Q: The target is a DUF1642 domain-containing protein from Pasteurellaceae, possibly just one domain of it: MLENNRWIPEVTRPTLDKQDAFTAFLKSWVANKYQDEIQEHINDWLEEGEEFDIEEFGIYQDILAQWNGDNEDTAECLIKWQGWSYADAKEFEEKCLSLDIDKHEKKVSEDWIKTHGYELPFPVGSKVKWRKYEGIIQEDPDNYYFPQGLVCVLTDEMTAENKRNAENGLSHRRGGYIAKWEELEFISIA
The starting design is a 63-residue minibinder: MNLSDLTLEELKKLLRKVTKEMFKALREARENGSGGPLAILRAYLSEIKAIKREIKIKEEEEQ

Predicted starting complex, target first:
Amino acid sequence: MLENNRWIPEVTRPTLDKQDAFTAFLKSWVANKYQDEIQEHINDWLEEGEEFDIEEFGIYQDILAQWNGDNEDTAECLIKWQGWSYADAKEFEEKCLSLDIDKHEKKVSEDWIKTHGYELPFPVGSKVKWRKYEGIIQEDPDNYYFPQGLVCVLTDEMTAENKRNAENGLSHRRGGYIAKWEELEFISIA
Amino acid sequence: MNLSDLTLEELKKLLRKVTKEMFKALREARENGSGGPLAILRAYLSEIKAIKREIKIKEEEEQ
Repeated sequence: MLENNRWIPEVTRPTLDKQDAFTAFLKSWVANKYQDEIQEHINDWLEEGEEFDIEEFGIYQDILAQWNGDNEDTAECLIKWQGWSYADAKEFEEKCLSLDIDKHEKKVSEDWIKTHGYELPFPVGSKVKWRKYEGIIQEDPDNYYFPQGLVCVLTDEMTAENKRNAENGLSHRRGGYIAKWEELEFISIA
Repeated sequence: MNLSDLTLEELKKLLRKVTKEMFKALREARENGSGGPLAILRAYLSEIKAIKREIKIKEEEEQ
């Protein structure tokens, strides 16, 4: 559609809420660690129609309540405030690898691009509008952004700032903003 | 409780009772927002494992 000058993917980018992703990760880790262990011990003695679901009892919520960004500190708090044994807390500390949200987002986006065969919609050097900014799509020499459906947009204001700093002998340079392909509006091939 | 004094049928009945008590305790902890559910699980699993060991012993004695 010319009125939009936008790339519209047939399948939209997966949306990732970082808090929800972390909660889902903790639920999964608790389930993987404890569901089968406990099921094995009680399975033969459950009455017909009874089911055991470890998520129902909210062990992951203990972790959420004590989570402070550091597995070692969180494990200590789990012992102190949630009554976890040293063995269980140590297992959490050593084996519940902290979710790297950025790494998870990267993988989800890369799989989306790869699965659907999407490619850079506007060439490097294109002038685009991104939100309230206008700017130029930059190269991706490390092939870090394009596989995720991202570009670096060096805004007109950043370009002017870089020019002033160069003229004044300053080494500081603005690198641009990271923008999703679907948020771009194409203006021209610069 | 001395588990070796129980018959095989009494042990099986006890195991079902303890399992039901575990679920009740876990649900109460969730509803009241009190007590760590993992600690409750560990305490009951220790008891369940002990009962299961005694059941296995008595079943082997009957073979």
Where do they meet?

A: Two binder helices lie against a hydrophobic patch on the target that includes Ile38, Ile42, Trp45, Leu46, Phe52, Phe57, Ile59 and Trp84. The target's His41 and acidic Glu37, Glu56 and Asp88 border it. Every structure and outcome here is a computed prediction, unverified by experiment. Substitutions are always in the binder, and each round is compared with the parent sequence, the best design so far.

Q: If Thr19→Val + Leu41→Glu were the only difference from the starting design, would binding remain the same?

A: No, it is predicted to decrease. The binder's Thr19, in helix 1, rests on target Ile42, and its Leu41, in helix 2, on target Ile38. The variant has no reliable placement, so its contacts are unknown. Burying a negative charge against a hydrophobic side chain is a plausible cost.

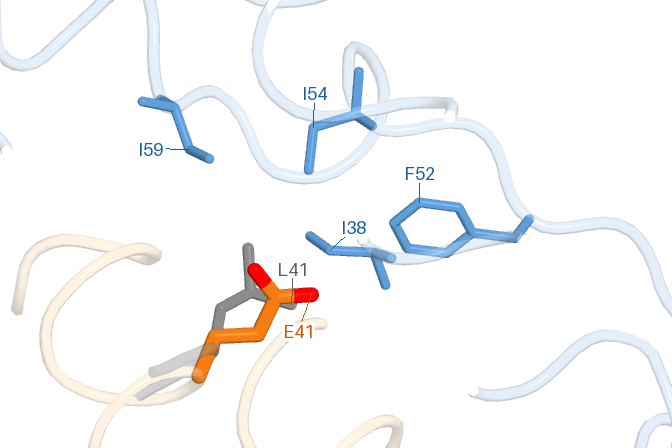
Leu41→Glu laid onto the parent's pose near target Ile38, Phe52, Ile54 and Ile59, with the old side chain gray, the new one orange and target residues blue. In every panel, a dashed line is a polar contact in that particular model; the text follows the consensus of the predictions, so the two can differ.

Q: If the binder carried Arg30→Phe + Lys49→Leu, would its binding get stronger?

A: No, it is expected to weaken. The binder's Arg30, in helix 1, hydrogen-bonds to the backbone of target Glu56, and its Lys49, in helix 2, lies against target His41. The variant's position is uncertain. Losing two positive charges may suit this acidic surface poorly.

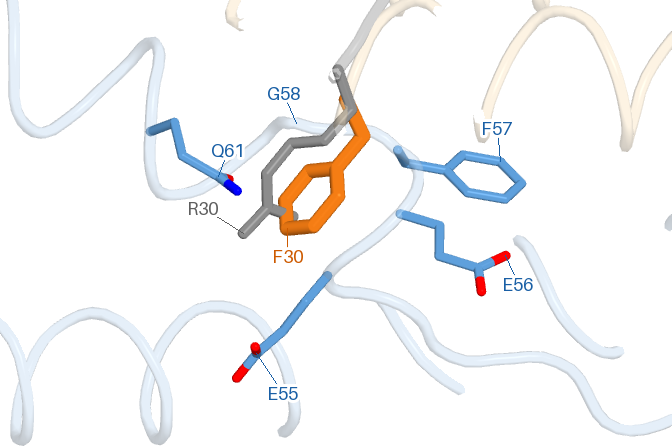
Arg30→Phe near target Glu56, Phe57 and Gln61.

Q: Can I order Phe23→Tyr + Lys52→His without worrying about losing binding?

A: No, predicted binding drops. The binder's Phe23, in helix 1, nestles among target Ile42, Leu46, Phe52 and Phe57, while its Lys52, in helix 2, hydrogen-bonds to the backbone of target His41. No dependable complex emerges. A hydroxyl may be unwelcome in that oily pocket, or histidine too short to replace lysine.

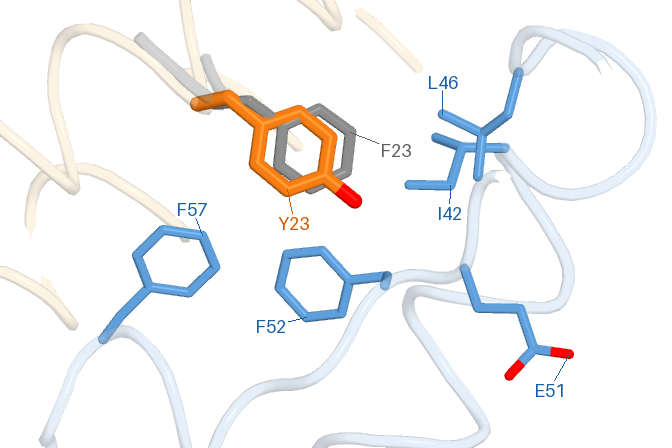
Phe23→Tyr with target Ile42, Leu46, Phe52 and Phe57.

Q: Is Leu38→Ala + Leu41→Met likely to be harmful to binding?

A: Yes, it is predicted to be harmful. The binder's Leu38, in helix 2, fills a pocket formed by target Tyr34, Ile59, Trp84 and Asp88. Alanine would probably leave a cavity there. With no clear docking arrangement, I cannot tell whether Met41 keeps leucine's contact with target Ile38.

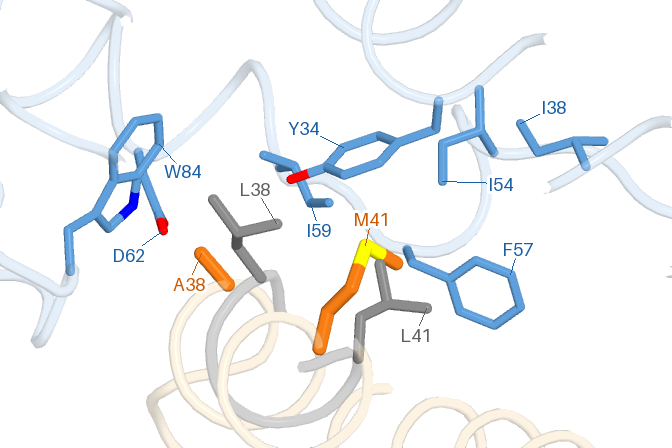
Leu38→Ala and Leu41→Met near target Tyr34, Ile38, Ile59 and Trp84.

Q: With Leu15→Trp + Arg30→Ala as the only change, would binding remain the same?

A: Yes, it is predicted to stay about the same. In helix 1, the binder's Trp15 keeps leucine's contact with target Trp45 and adds a hydrogen bond to the backbone of target His41. Its Ala30 only grazes target Glu56, giving up arginine's hydrogen bond. Gain and loss may cancel, or both may matter little.

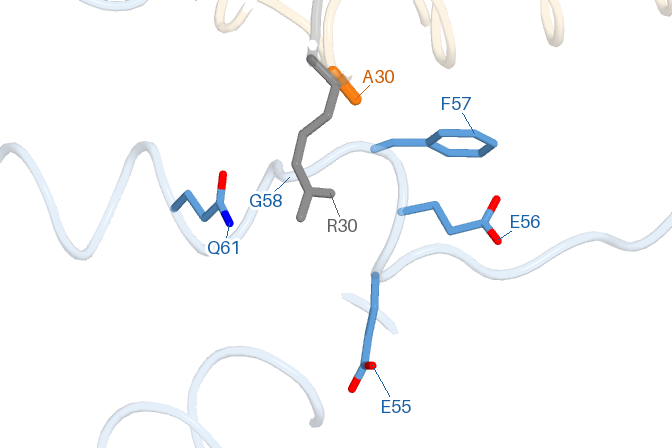
Arg30→Ala near target Glu56, Phe57 and Gln61.

Q: Would Leu38→Tyr + Ile48→Leu make binding stronger?

A: No, modelled binding weakens instead. The binder's Ile48, in helix 2, hardly reaches target His41 and Ile42, whereas its Leu38 is well enclosed. The variant cannot be placed with confidence. I suspect the rigid ring fits poorly between target Tyr34 and Trp84, but neither substitution is tested alone.

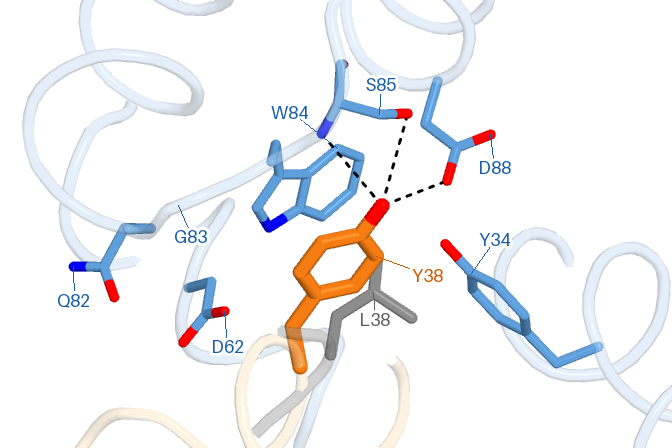
Leu38→Tyr near target Tyr34, Asp62, Trp84 and Asp88.

Q: Can I order Arg16→Val + Leu38→Phe without risking binding?

A: No, binding is expected to drop. The binder's Arg16, in helix 1, lies along target Trp45, which short valine may not reach. The new contacts are unresolved, but phenylalanine lacks tyrosine's hydroxyl, so any trouble at binder position 38 may come from the ring itself.

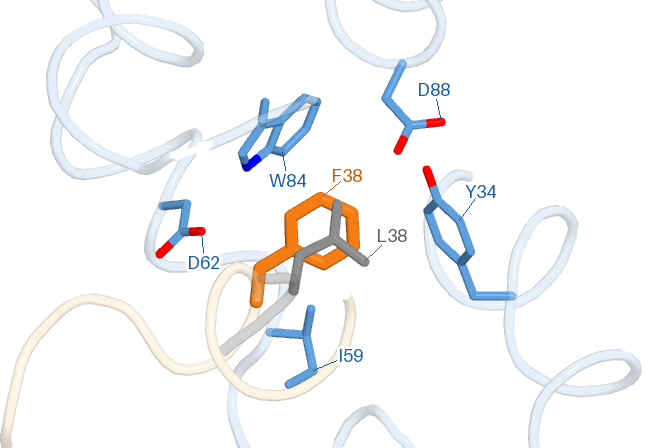
Leu38→Phe with target Tyr34, Ile59, Trp84 and Asp88.

Q: Is Arg16→Lys + Leu38→Trp likely to harm binding?

A: Yes, harm is predicted, and no trustworthy arrangement appears. Lysine preserves a long, charged side chain that could lie on target Trp45. That makes tryptophan the likelier cause, as it may overfill the pocket beside target Ile59 and Trp84.

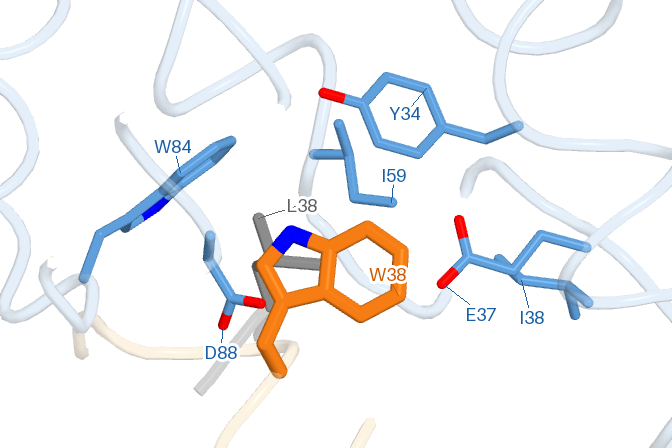
Leu38→Trp with target Tyr34, Ile38, Ile59 and Trp84.

Q: If Phe23→Met + Arg30→Phe were the only difference from the parent sequence, would binding hold?

A: No, computed binding decreases, and the docking is uncertain. The binder gives up both its ring against target Phe52 and Phe57 and its hydrogen bond to target Glu56. Arg30→Phe has now appeared in two losing pairs, so methionine need not be responsible.

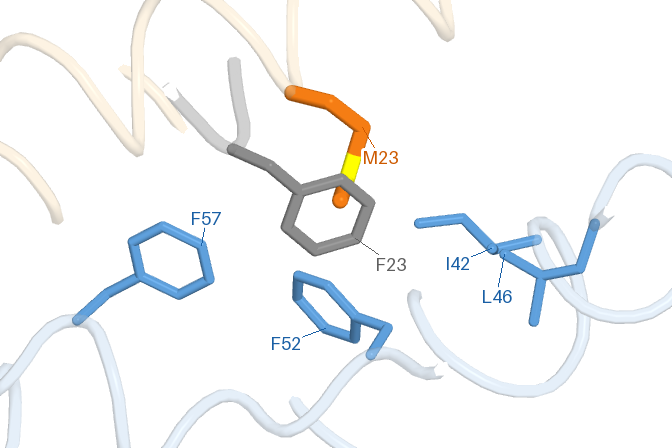
Phe23→Met among target Ile42, Leu46, Phe52 and Phe57.

Q: If the binder carried Thr19→Val + Leu41→Tyr, would binding get stronger?

A: Yes, it is predicted to get much stronger, and this becomes the parent sequence. Where the binder's Leu41 touched target Ile38, Tyr41 reaches target Tyr34, Glu37, Phe52 and Ile54 and hydrogen-bonds to Glu37. Binder position 19 shifts from target Ile42 to Trp45, and the binder's Met22 and Leu26 gain contact with target Phe52.

The first round also had Val19, so tyrosine clearly outperforms glutamate at binder position 41 in these predictions. Its ring probably suits the hydrophobic patch while its hydroxyl serves the acidic edge. Valine's own contribution is unknown.

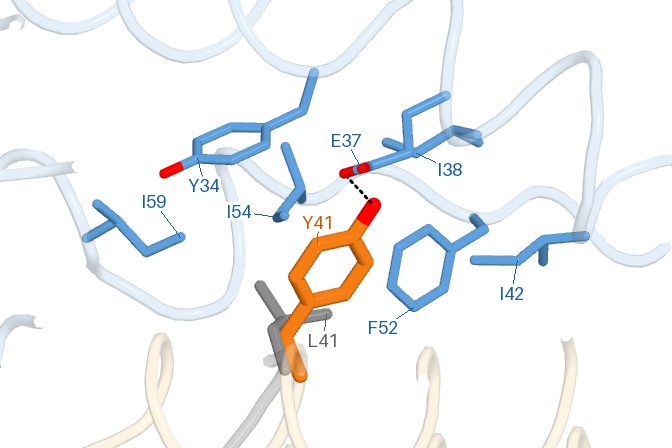
Leu41→Tyr with target Tyr34, Glu37, Phe52 and Ile54.

Q: Can I order Ala39→Val + Tyr41→His without worrying about losing binding?

A: No, predicted binding falls sharply, leaving no credible placement. The binder's Ala39, in helix 2, has no consistent target contact in the parent. Histidine is shorter and more polar than tyrosine and may fail to span target Phe52 and Glu37, although valine could also disturb the helix.

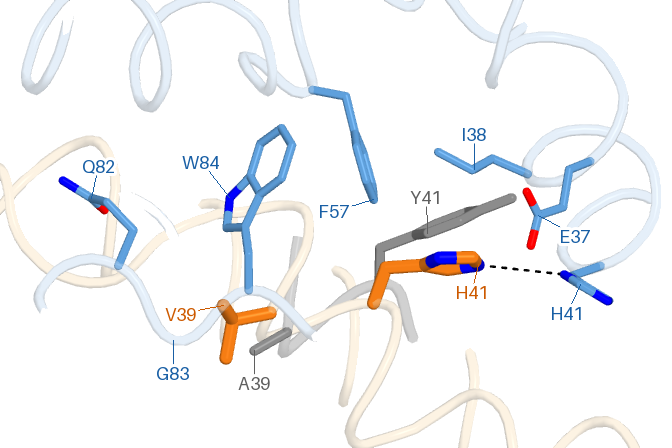
Tyr41→His and Ala39→Val near target Glu37, Ile38, Gly83 and Trp84.

Q: Is Arg30→His + Ile48→His likely to be harmful?

A: Yes, it is predicted to be very harmful. In the parent, the binder's Arg30 touches and hydrogen-bonds to target Glu56, and its Ile48 now rests on target His41. The variant's position is unresolved. The histidines may lack arginine's reach and isoleucine's hydrophobic surface, but the parent's contacts do not explain so large a loss.

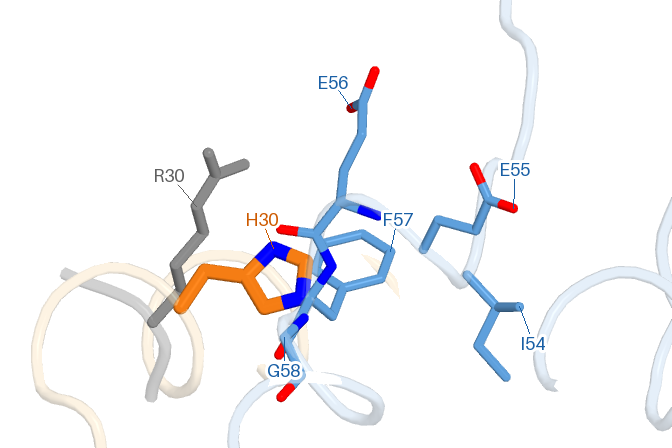
Arg30→His laid onto the parent's pose near target Glu55, Glu56 and Phe57.

Q: With only Met22→Phe + Phe23→Leu changed, would binding remain the same?

A: Yes, it is expected to stay about level, so the parent is kept. In helix 1, the binder's Phe22 retains target Ile42 and trades Phe52 for Ile38. Its Leu23 keeps target Glu50 and Phe52 but loses Leu46 and Phe57. Extra bulk at one position may offset less at its neighbor.

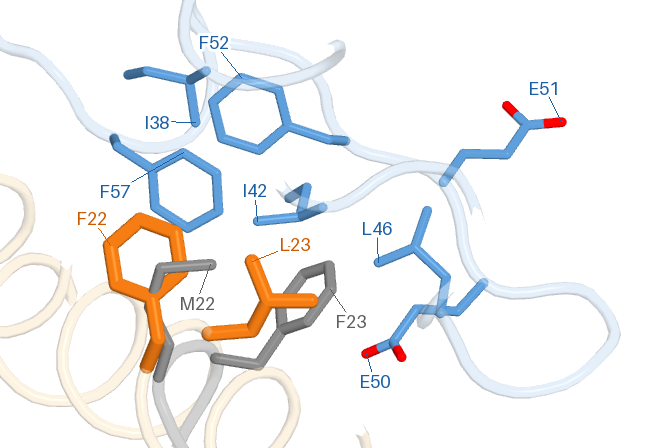
Phe23→Leu and Met22→Phe with target Ile38, Ile42, Glu50 and Phe52.

Q: Would a binder carrying Phe23→Met + Leu38→Met bind more strongly?

A: Yes, stronger binding is predicted, and both substitutions enter the parent sequence. The binder's Met23 keeps target Leu46, Phe52 and Phe57 while letting go of Glu50, and its Met38 touches the same residues as leucine. The binder's Val19 gains target Leu46 and its Arg30 gains a hydrogen bond to target Gln61, though its Tyr41 loses packing against target Tyr34 and Glu37.

Flexible methionines may let the helices settle better, but neither can be credited alone. Met23 fared worse earlier alongside Phe30 in a different parent, so context seems to matter.

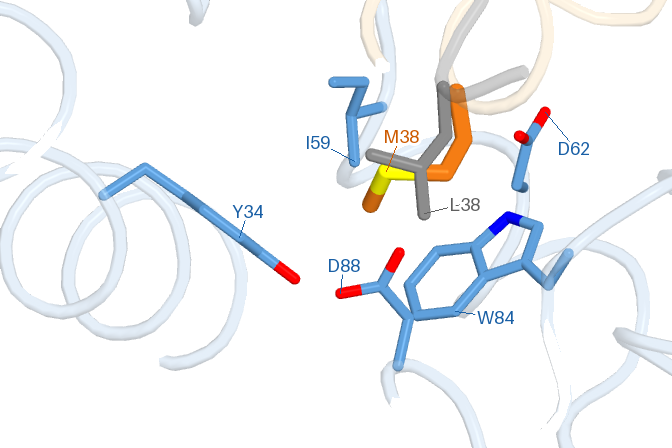
Leu38→Met with target Tyr34, Ile59, Trp84 and Asp88.

Q: Can I order Met23→Tyr + Arg27→Asn without putting binding at risk?

A: No, a large drop is predicted, with no convincing complex. The binder's Arg27, in helix 1, forms a salt bridge with target Glu50 that neutral asparagine cannot make. Tyrosine would again bring a hydroxyl among target Leu46, Phe52 and Phe57. Either could contribute.

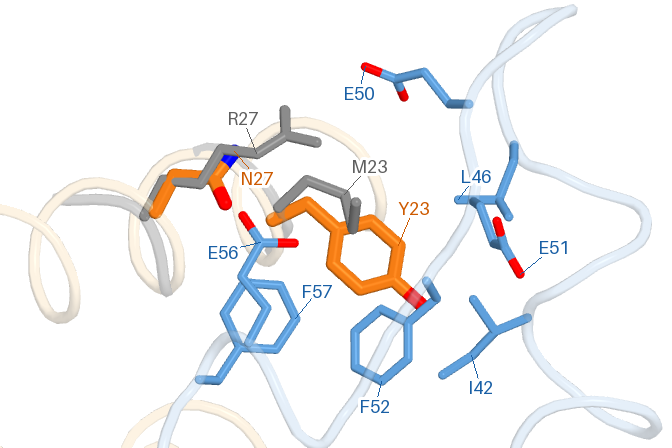
Met23→Tyr and Arg27→Asn laid onto the parent's pose near target Leu46, Glu50, Phe52 and Phe57.

Q: Is Arg30→Lys + Lys52→Ser likely to be harmful to binding?

A: Yes, the prediction is that it hurts. The binder's Lys30 keeps the hydrogen bond to the backbone of target Glu56 and lies against Glu56 and Phe57, but loses the bond to Gln61. Its Ser52 only brushes target His41, forfeiting lysine's hydrogen bonds to that residue and to the backbone of target Glu40. The binder's Tyr41 also loses its bond to target Glu37. Together, these polar losses probably explain the decline.

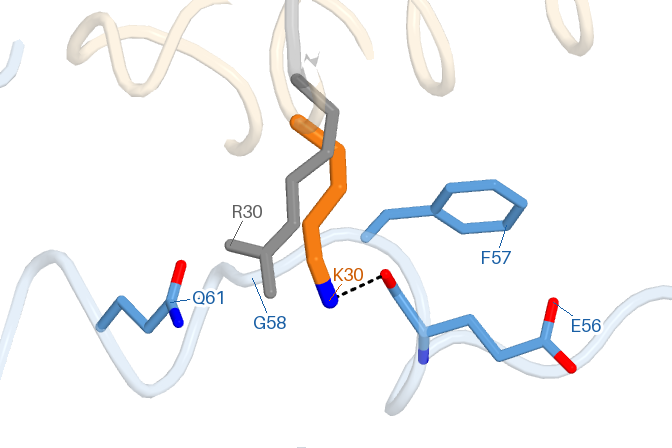
Arg30→Lys with target Glu56, Phe57 and Gln61.

Q: Which design comes out best overall?

A: The one carrying Thr19→Val + Phe23→Met + Leu38→Met + Leu41→Tyr, which has a confidently modelled interface and is predicted to bind far better than the start: MNLSDLTLEELKKLLRKVVKEMMKALREARENGSGGPMAIYRAYLSEIKAIKREIKIKEEEEQ

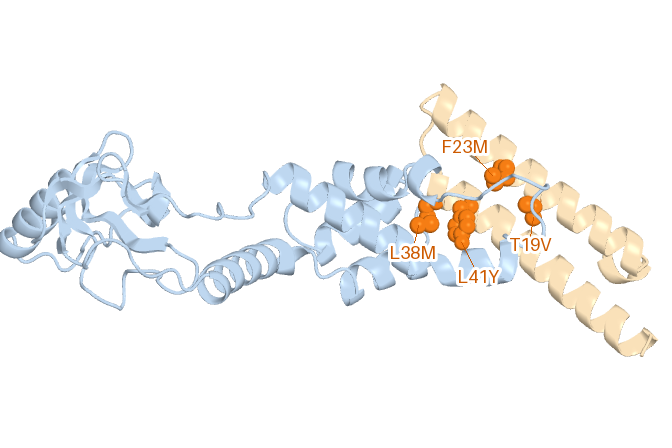
The whole final complex, with the target pale blue, the binder pale orange and side chains that differ from the start as orange spheres.

Q: What does this target want from a binder?

A: The predictions favor a hydrophobic center with long, positively charged side chains around it. On binder helix 1, Val19, Met22, Met23 and Leu26 cover target Ile42, Trp45, Leu46, Phe52 and Phe57. On helix 2, position 38 suits methionine or leucine beside target Trp84, and position 41 suits tyrosine, which links target Phe52 and Glu37.

At the edge, the favored design pairs binder Lys20 with target Glu47, Arg27 with Glu50, Arg42 with Glu37 and Asp88, and Lys49 with Glu37. Its Arg30 and Lys52 add hydrogen bonds, though Arg30 is not always essential.

The predictions disfavor alanine or aromatic rings at binder position 38, glutamate or histidine at 41, tyrosine at 23, phenylalanine or histidine at 30, and shorter side chains at 27 and 52. Every substitution comes paired with another, so these warnings are inferences about the individual positions.